# Mutating an antibody Fv against a multi-ubiquitin domain-containing protein

The surface this Fv covers is a stretch of beta sheet and its adjoining loops, where arginines and acidic side chains lie among small hydrophobic patches. It belongs to a multi-ubiquitin domain-containing protein from Actinomycetes, and the sequence here may be just one domain. All structures and binding changes below are computational predictions, not experimental observations.

Target: MIHNPAAGEAVENQRPPRTITVSVNNQQVELPEHRVTGLEIKQAAIAQGVHLQPNFQLSLKRGNRYEVIGDNDTIAVHPNQEFLAVAPDDNS

Starting Fv: VH: QVQLVESGGGVVRPGRSLRLSCAASGFTLRKYSMNWVRQAPGKGLEWVAYIDPILGETYYRDSVKGRFTISRDDSKNTLYLQMNSLRTEDTAVYYCARDYFPITYPPNPDGGMDVWGLGTTVTVSS VL: DIVMTQSPLSLSVTPGEPASISCRSSQSLVDSSGETYLDWYLQKPGHSPQLLIYLVSNRASGVPDRFSGSGSGTEYTLKISRVEAEDVGVYYCMQSLEWPDTFGQGTKLEIK

Structure prediction before any mutation:
Amino acid sequence: MIHNPAAGEAVENQRPPRTITVSVNNQQVELPEHRVTGLEIKQAAIAQGVHLQPNFQLSLKRGNRYEVIGDNDTIAVHPNQEFLAVAPDDNS
Amino acid sequence: QVQLVESGGGVVRPGRSLRLSCAASGFTLRKYSMNWVRQAPGKGLEWVAYIDPILGETYYRDSVKGRFTISRDDSKNTLYLQMNSLRTEDTAVYYCARDYFPITYPPNPDGGMDVWGLGTTVTVSS
Amino acid sequence: DIVMTQSPLSLSVTPGEPASISCRSSQSLVDSSGETYLDWYLQKPGHSPQLLIYLVSNRASGVPDRFSGSGSGTEYTLKISRVEAEDVGVYYCMQSLEWPDTFGQGTKLEIK
């Protein structure tokens, strides 16, 4: 865990990225590569302490809207993307 | 053949109510973001209301908030707009529009209202 | 609310000639991931609106390649390289970065 004590100018050079940092339920989650499935995003989030279950419905924020990501959908992830994982409406 | 068809428009006096329906065919409406967009006679497009497919959260333009309610009935594959306390400035053609189409990589997911209905006319006059 | 301002509000074009429509937003349409939430719609006379361009520069399915979109920040442009008769109608830009969604005023394109 590396703390960033300085503000401003040095942000991009703090650490050459080998991972991609996104947000899942407002918590930062590091992903090992830029092509991942929806299930892999949830599994990475769980492993990094985000409170969610594998059967939660994942979505990606696009502007003011959210787009559903299925477990087997492969997506391209980019830094600072915002994901939401929520319990499904029923117990299926 | 993805299609949206609105109905329920008419001529009403101010203060009355109408419920618009938007029947979807060729896709499952519950899986998509849905919008109502209106167009007053001789005027441009104006977004009215939105319902999301994830949490069922709704958003409204300020001028209709508290008076209009967007909803859906999954068993009928139909979107609704309940319009209460209608005013003359609500006079317009009302369109429903599908916004979200999930696309896996590649290409990146789409954004925009890709399917529109034919419109239904609401006239509010004394 | 984000205000979308189009110019010109109307233009008349000789068939086969280019056309250009500008759209300016009252604030940047770019989110923290670098995506830009600007779409273009066409409403042909007597028809419902149809999506032309999404996310600044991506043509919707079935839209001819003579249509192109560009821009960044607060300034966006729709170009038609060679106007055809079926391009007549009103063009709208729209932002979906923040609620409420907002459209520009529309640009009416006519054939000379």

Binder residues carry H: or L: for the heavy or light chain, and target residues have no prefix. Numbering is sequential along each chain, not by an antibody scheme. Each mutant is built on and compared with the working design, initially the starting Fv.

## H:D99W/H:Y105L

Both mutations are in CDR-H3. H:Asp99 forms a salt bridge with target Arg65, while H:Tyr105 hydrogen-bonds to Arg35 and lies across it, Thr74, Ile75 and Ala76. Predicted binding is improved, and this becomes the working design.

H:Trp99 rests against Arg65 and hydrogen-bonds to Glu67, and H:Phe101 gains contact with Arg62. H:Leu105 keeps the Arg35 packing and a backbone bond to Thr74. Losing the salt bridge may be affordable because L:Asp101 also pairs with Arg65.

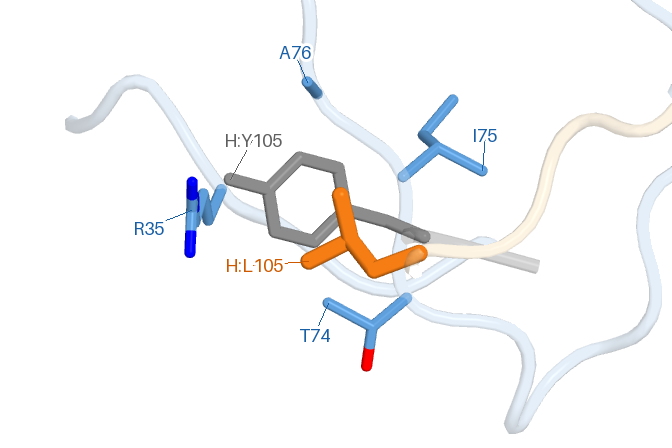
H:Y105L beside Arg35, Thr74, Ile75 and Ala76, with the old side chain gray, the new one orange and target residues blue. Here and below, any dashes link polar atoms that lie close in one sampled model; the text follows the consensus of the predictions, so the two can differ.

## H:S33R/L:D101Y

H:Ser33 in CDR-H1 grazes Arg65 and Tyr66. L:Asp101 in CDR-L3 hydrogen-bonds to Asn64 and pairs with Arg65. The result is a large predicted loss.

The model cannot place this mutant reliably, so there are no contacts to interpret. Plausibly, Arg65 suffers from losing its counter-charge while another positive charge arrives nearby.

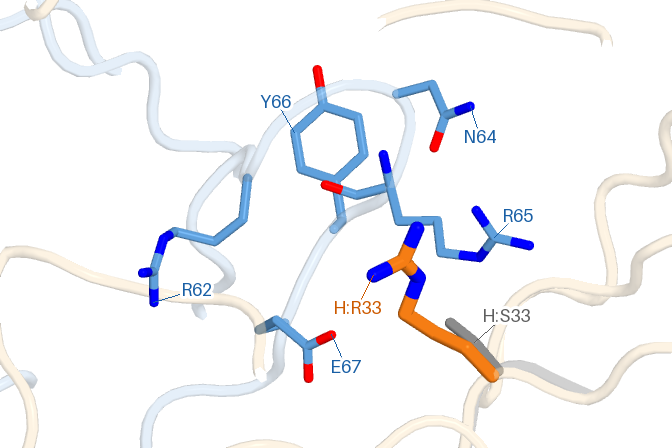
H:S33R laid onto the earlier pose, near Arg62, Asn64, Arg65, Tyr66 and Glu67.

## H:F101Y/H:P106D/L:Y37F

In CDR-H3, H:Phe101 lies against Arg62 and Glu67, and H:Pro106 has no lasting contact. L:Tyr37 in CDR-L1 covers Arg62 and Gly63 and hydrogen-bonds to the Gly63 backbone. The predicted effect is positive, and all three mutations carry forward.

H:Tyr101 keeps its packing and adds a backbone hydrogen bond to Glu67, while H:Asp106 stays off the target. L:Phe37 still packs without the hydroxyl's bond, and L:Glu35 settles against Arg62. A better fit around Arg62 and Glu67 may outweigh the lost bond.

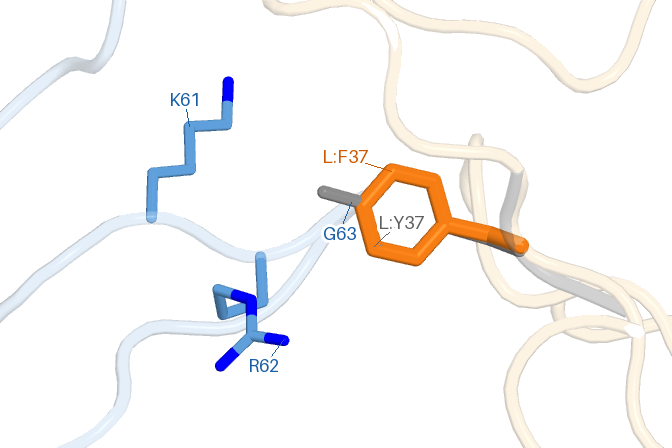
L:Y37F with Lys61, Arg62 and Gly63.

## H:Y100P/H:Y101L/L:D101S

H:Tyr100 only brushes Glu67, H:Tyr101 engages Arg62 and Glu67, and L:Asp101 holds Asn64 and Arg65. By the model, this mutant is much less likely to bind.

The pose shifts, with neither new heavy-chain residue in steady contact. L:Ser101 keeps the Asn64 bond but cannot form a salt bridge, and the bonds from H:Asn35 to Arg65 and H:Trp99 to Glu67 disappear. The central polar network seems to unravel.

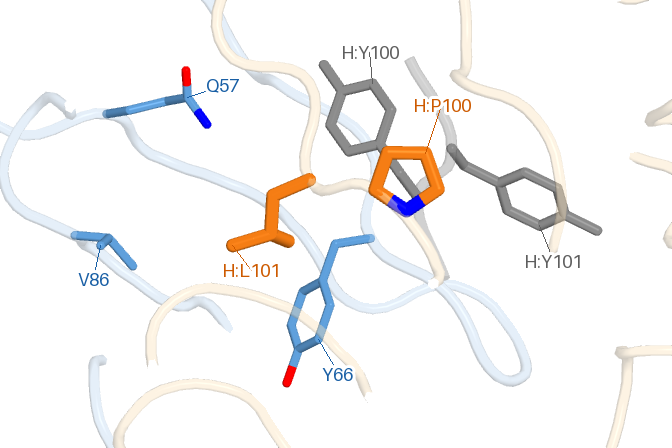
H:Y100P/H:Y101L, with the old binder laid onto the new pose, near Gln57, Tyr66 and Val86.

## H:Y100F/H:L105T/L:E35D

H:Tyr100 skims Glu67, and H:Leu105 now lies across Arg35 and Thr74 through Ala76. L:Glu35 in CDR-L1 forms a salt bridge with Arg62. Predicted binding is reduced.

H:Phe100 behaves like the tyrosine, H:Thr105 disengages, and L:Asp35 leaves Arg62 for a faint contact with His78. The lost salt bridge may contribute, but the three effects cannot be separated.

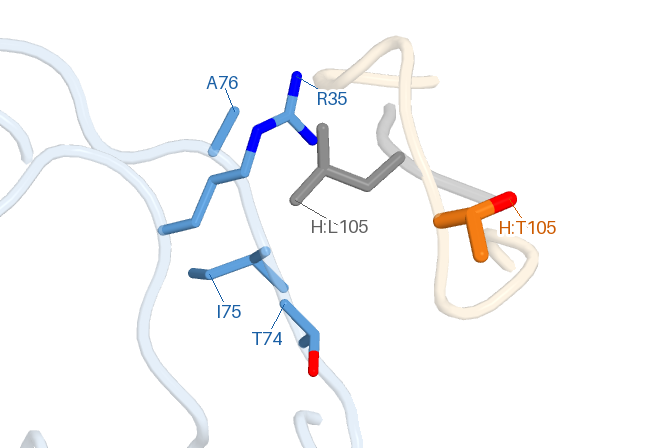
H:L105T with Arg35, Thr74, Ile75 and Ala76.

## H:Y50R/H:T104Q

H:Tyr50 in CDR-H2 sits against Arg65, while H:Thr104 in CDR-H3 has no stable contact. The predicted effect is strongly negative.

H:Arg50 gains hydrogen bonds to Asn64 but puts a positive charge beside Arg65, and H:Gln104 merely grazes Asp73 and Thr74. Repulsion and the loss of an aromatic face probably outweigh the new bonds.

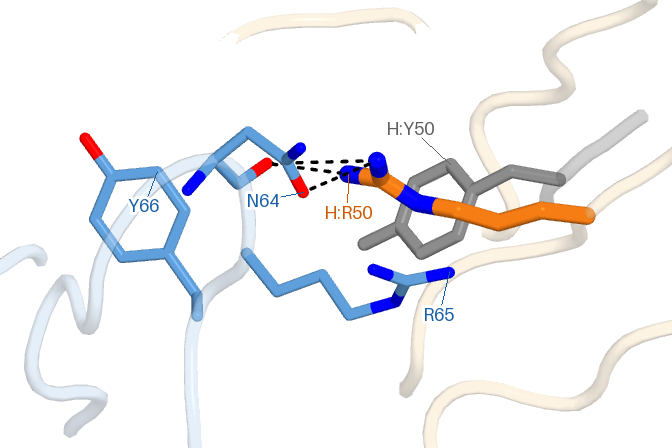
H:Y50R with Asn64, Arg65 and Tyr66.

## H:S33G/H:L105K

H:Ser33 lightly touches Arg65 and Tyr66, and H:Leu105 covers Arg35 and Thr74 through Ala76. This pair gives a predicted gain and joins the working design.

Neither new residue holds a contact. H:Tyr101 gains a backbone bond to Arg62, while some packing on Val68 and Arg62 is lost. These contacts do not readily explain the gain. Glycine may make room near Arg65, and lysine may suit an exposed position.

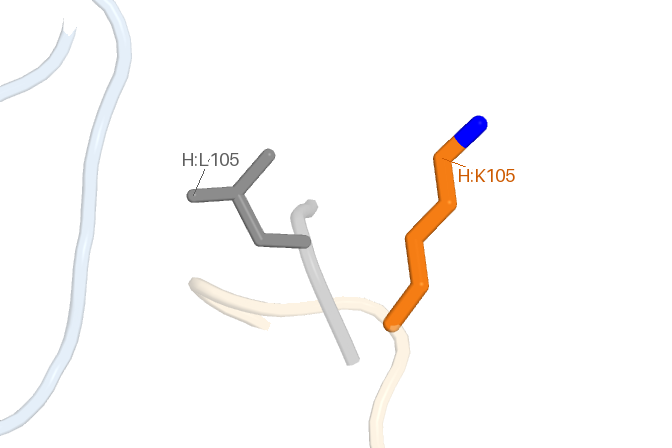
H:L105K, with the old binder laid onto the new pose and no target residue close enough to draw.

## H:P102W/H:T104Q/L:F37H

The backbone of H:Pro102 in CDR-H3 hydrogen-bonds to Arg62, H:Thr104 brushes Thr74, and L:Phe37 covers Arg62 and Gly63. The model finds this mutant less likely to bind.

L:His37 restores a bond to the Gly63 backbone, and H:Gln104 skims Asp73. However, H:Trp102 loses contact, and H:Tyr101 gives up its Arg62 packing and both backbone bonds. Proline may help hold CDR-H3 in the shape those contacts need.

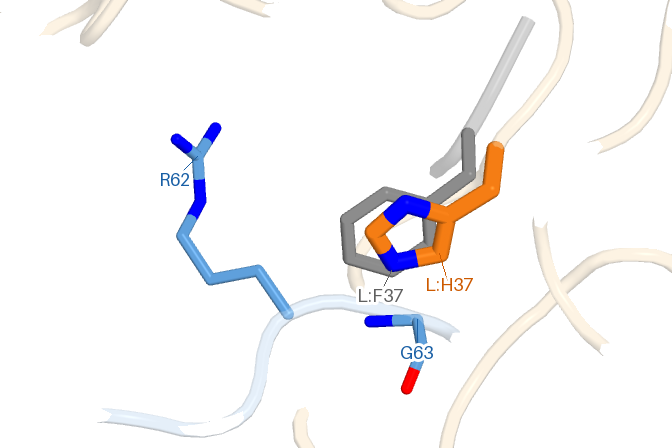
L:F37H with Arg62 and Gly63.

## H:Y101T/H:T104L/L:W99S

H:Tyr101 packs and bonds with Arg62 and Glu67, and H:Thr104 just reaches Thr74. L:Trp99 in CDR-L3 covers Asn64 and Arg65 and hydrogen-bonds to the Asn64 backbone. Predicted binding is sharply reduced.

H:Thr101 retains only Glu67 packing, H:Leu104 finds no partner, and L:Ser99 scarcely meets Asn64. Stripping aromatic cover from both arginines is the likely cost.

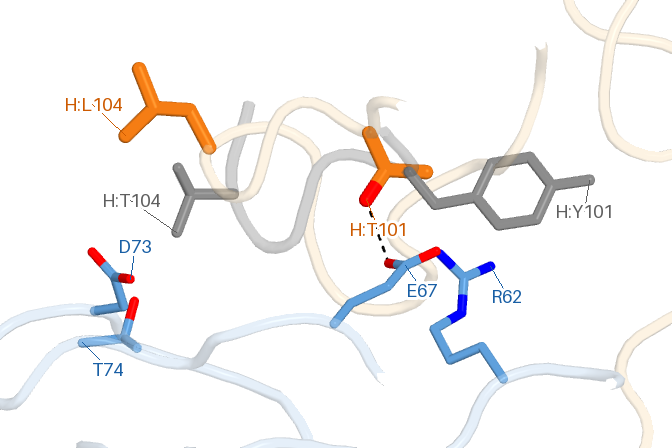
H:Y101T/H:T104L with Arg62, Glu67, Asp73 and Thr74.

## H:Y50Q/L:S33V

H:Tyr50 flanks Arg65, and L:Ser33 in CDR-L1 rests on Gln81. A large predicted loss follows.

Locally things look fine: H:Gln50 packs against and hydrogen-bonds to Arg65, and L:Val33 contacts Asn80 and Gln81. Yet H:Tyr101 loses both backbone bonds, and H:Arg30 loses its salt bridge to Asp89. The ring of H:Tyr50 may help seat the wider interface, though valine could share the blame.

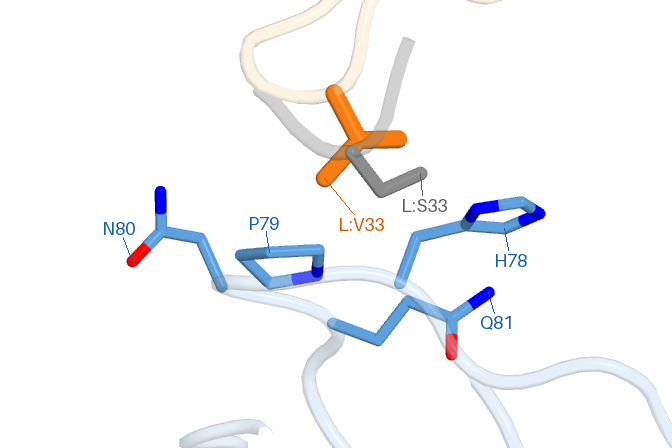
L:S33V with His78, Pro79, Asn80 and Gln81.

## H:Y50D/L:E35Y

H:Tyr50 offers Arg65 an aromatic ring, and L:Glu35 offers Arg62 a salt bridge. With both mutated, the Fv is much less likely to bind, by the model.

The roles swap: H:Asp50 pairs with Arg65 and L:Tyr35 leans on Arg62, which loses its bonds to the H:Tyr101 and H:Pro102 backbones. Arg65 already has an acidic partner, so a second may be worth less than the ring.

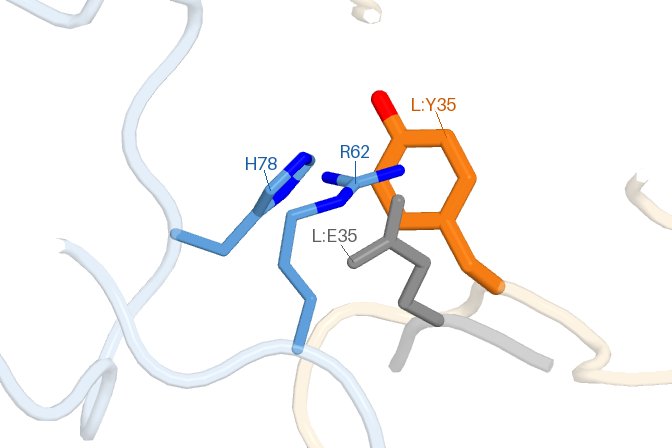
L:E35Y with Arg62 and His78.

## L:D31T/L:W99M

L:Asp31 in CDR-L1 grazes Gly63, while L:Trp99 lies over Asn64 and Arg65. The predicted effect is negative.

L:Thr31 makes no steady contact. L:Met99 still meets both target residues but lacks the indole's hydrogen bond to the Asn64 backbone, suggesting that hydrophobic bulk replaces only part of what tryptophan does.

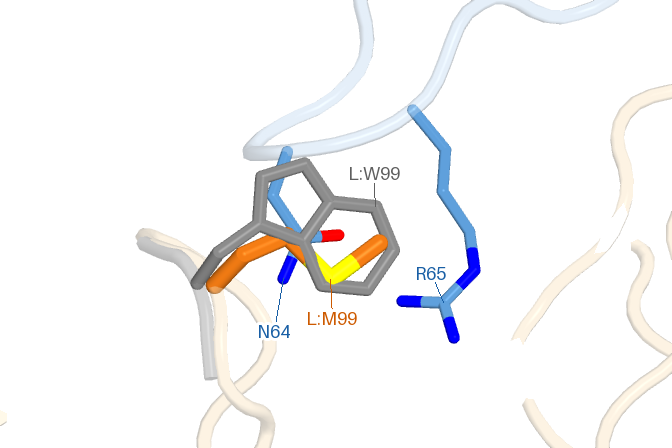
L:W99M with Asn64 and Arg65.

## H:N35T/L:D101G

H:Asn35 in CDR-H1 hydrogen-bonds to Arg65, and L:Asp101 bonds with both Asn64 and Arg65. Predicted binding is greatly reduced.

H:Thr35 falls out of contact and L:Gly101 hardly reaches Asn64. H:Tyr101 trades its Glu67 packing for Arg65, and H:Trp99 loses its Glu67 bond. Enclosing Arg65 without its polar partners is probably expensive.

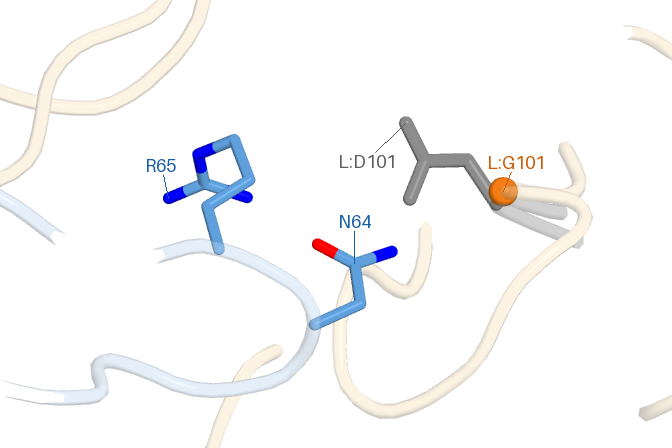
L:D101G with Asn64 and Arg65.

## H:Y101L/H:I103P

H:Tyr101 engages Arg62 and Glu67, and nearby H:Ile103 nestles against Arg62, Ile69 and Ile75. The outcome is a predicted loss.

H:Leu101 keeps the packing but neither backbone bond, and H:Pro103 only skims Arg62 and Ile75. Poorer hydrophobic coverage and an altered loop shape could both contribute.

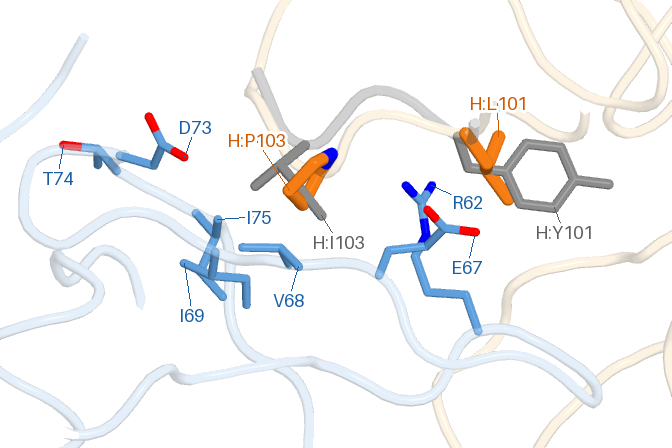
H:Y101L/H:I103P with target residues including Arg62, Glu67, Ile69 and Ile75.

## H:I54P/L:W99F

H:Ile54 in CDR-H2 rests on Ser59, and L:Trp99 covers Asn64 and Arg65 while bonding to the Asn64 backbone. The model makes this mutant far less likely to bind.

H:Pro54 contacts Gln57 and Val68 instead, and L:Phe99 packs without the hydrogen bond. That missing bond and proline's constraint on the loop may both matter, although the contacts do not explain so large a drop.

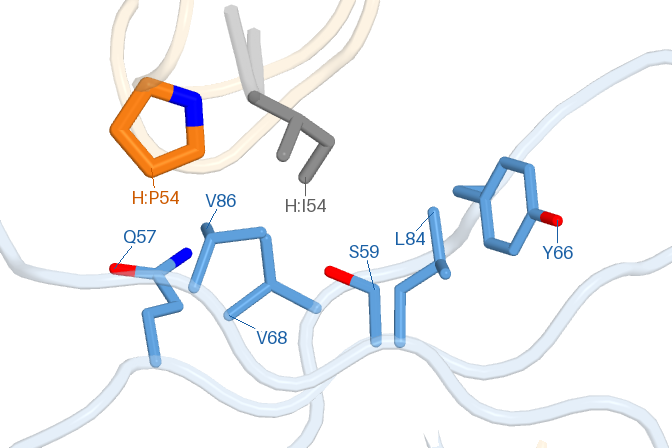
H:I54P with Gln57, Ser59, Tyr66, Val68, Leu84 and Val86.

## H:I103D/L:E35D

H:Ile103 sits against Arg62, Ile69 and Ile75, and L:Glu35 pairs with Arg62. Here the predicted effect is negative.

L:Asp35 keeps the salt bridge this time. H:Asp103 disengages, and H:Tyr101 loses its backbone bonds and Arg62 packing. A carboxylate is probably a poor match for the two target isoleucines.

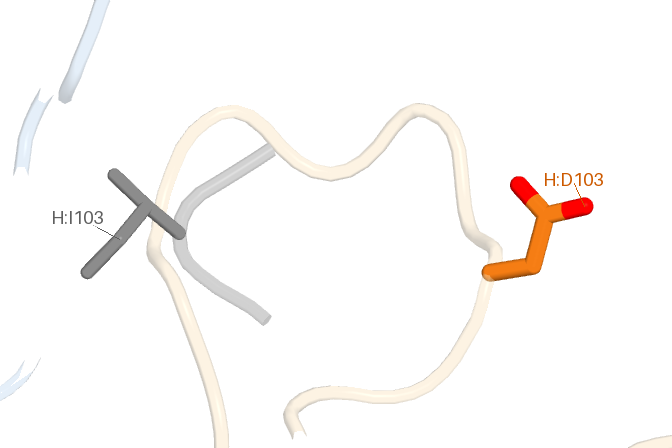
H:I103D, with the old binder laid onto the new pose and no target residue near enough to show.

## L:F37T/L:D101S

L:Phe37 covers Arg62 and Gly63, while L:Asp101 bonds to Asn64 and supplies the counter-charge for Arg65. This brings a large predicted loss.

L:Thr37 reaches only Gly63, and H:Tyr101 loses its backbone bond to Arg62. L:Ser101 hydrogen-bonds to both Asn64 and Arg65, so neutral bonds apparently cannot make up for the missing charge and ring.

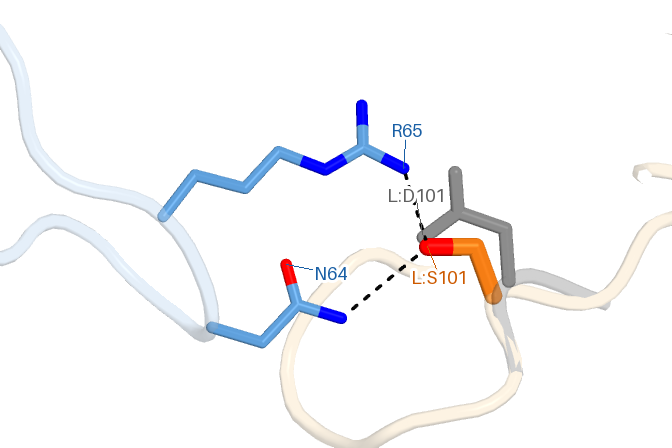
L:D101S with Asn64 and Arg65.

## The final design and what this target wants

The best design carries H:S33G/H:D99W/H:F101Y/H:Y105K/H:P106D/L:Y37F, and its predicted binding is greatly improved over the start, with a confidently modelled interface. These mutations arrived in groups, so none can be credited alone.

Final Fv: VH: QVQLVESGGGVVRPGRSLRLSCAASGFTLRKYGMNWVRQAPGKGLEWVAYIDPILGETYYRDSVKGRFTISRDDSKNTLYLQMNSLRTEDTAVYYCARWYYPITKDPNPDGGMDVWGLGTTVTVSS VL: DIVMTQSPLSLSVTPGEPASISCRSSQSLVDSSGETFLDWYLQKPGHSPQLLIYLVSNRASGVPDRFSGSGSGTEYTLKISRVEAEDVGVYYCMQSLEWPDTFGQGTKLEIK

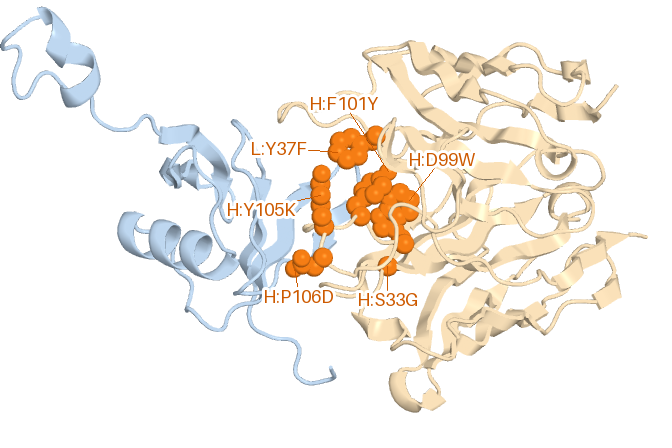
The final complex, with the target pale blue, the binder pale orange and side chains that differ from the start as orange spheres.

The predictions favor a binder built around two target arginines. Arg65 is best served by aromatic walls from H:Tyr50, H:Trp99 and L:Trp99, a hydrogen bond from H:Asn35 and a negative charge from L:Asp101. Every mutant that replaces H:Tyr50 or L:Asp101 shows a large predicted loss. Next door, Asn64 is held by the CDR-L3 backbone, L:Asp101 and L:Trp99.

Around Arg62, the model prefers rings at H:Tyr101 and L:Phe37, an acid at L:Glu35, and a CDR-H3 shape that presents the H:Tyr101 and H:Pro102 backbones. Hydrophobic H:Ile103 extends that contact onto Ile69 and Ile75, while H:Trp99 and H:Tyr101 engage Glu67. Charged residues are tolerated away from the target, as at H:Lys105 and H:Asp106.

The predictions argue against placing positive charge near Arg65, removing its counter-charge, shrinking the aromatic side chains around either arginine, or adding prolines to the contacting loops. They also caution against trading this arrangement for an extra hydrogen bond or salt bridge, since several mutants gain one and still show a predicted loss.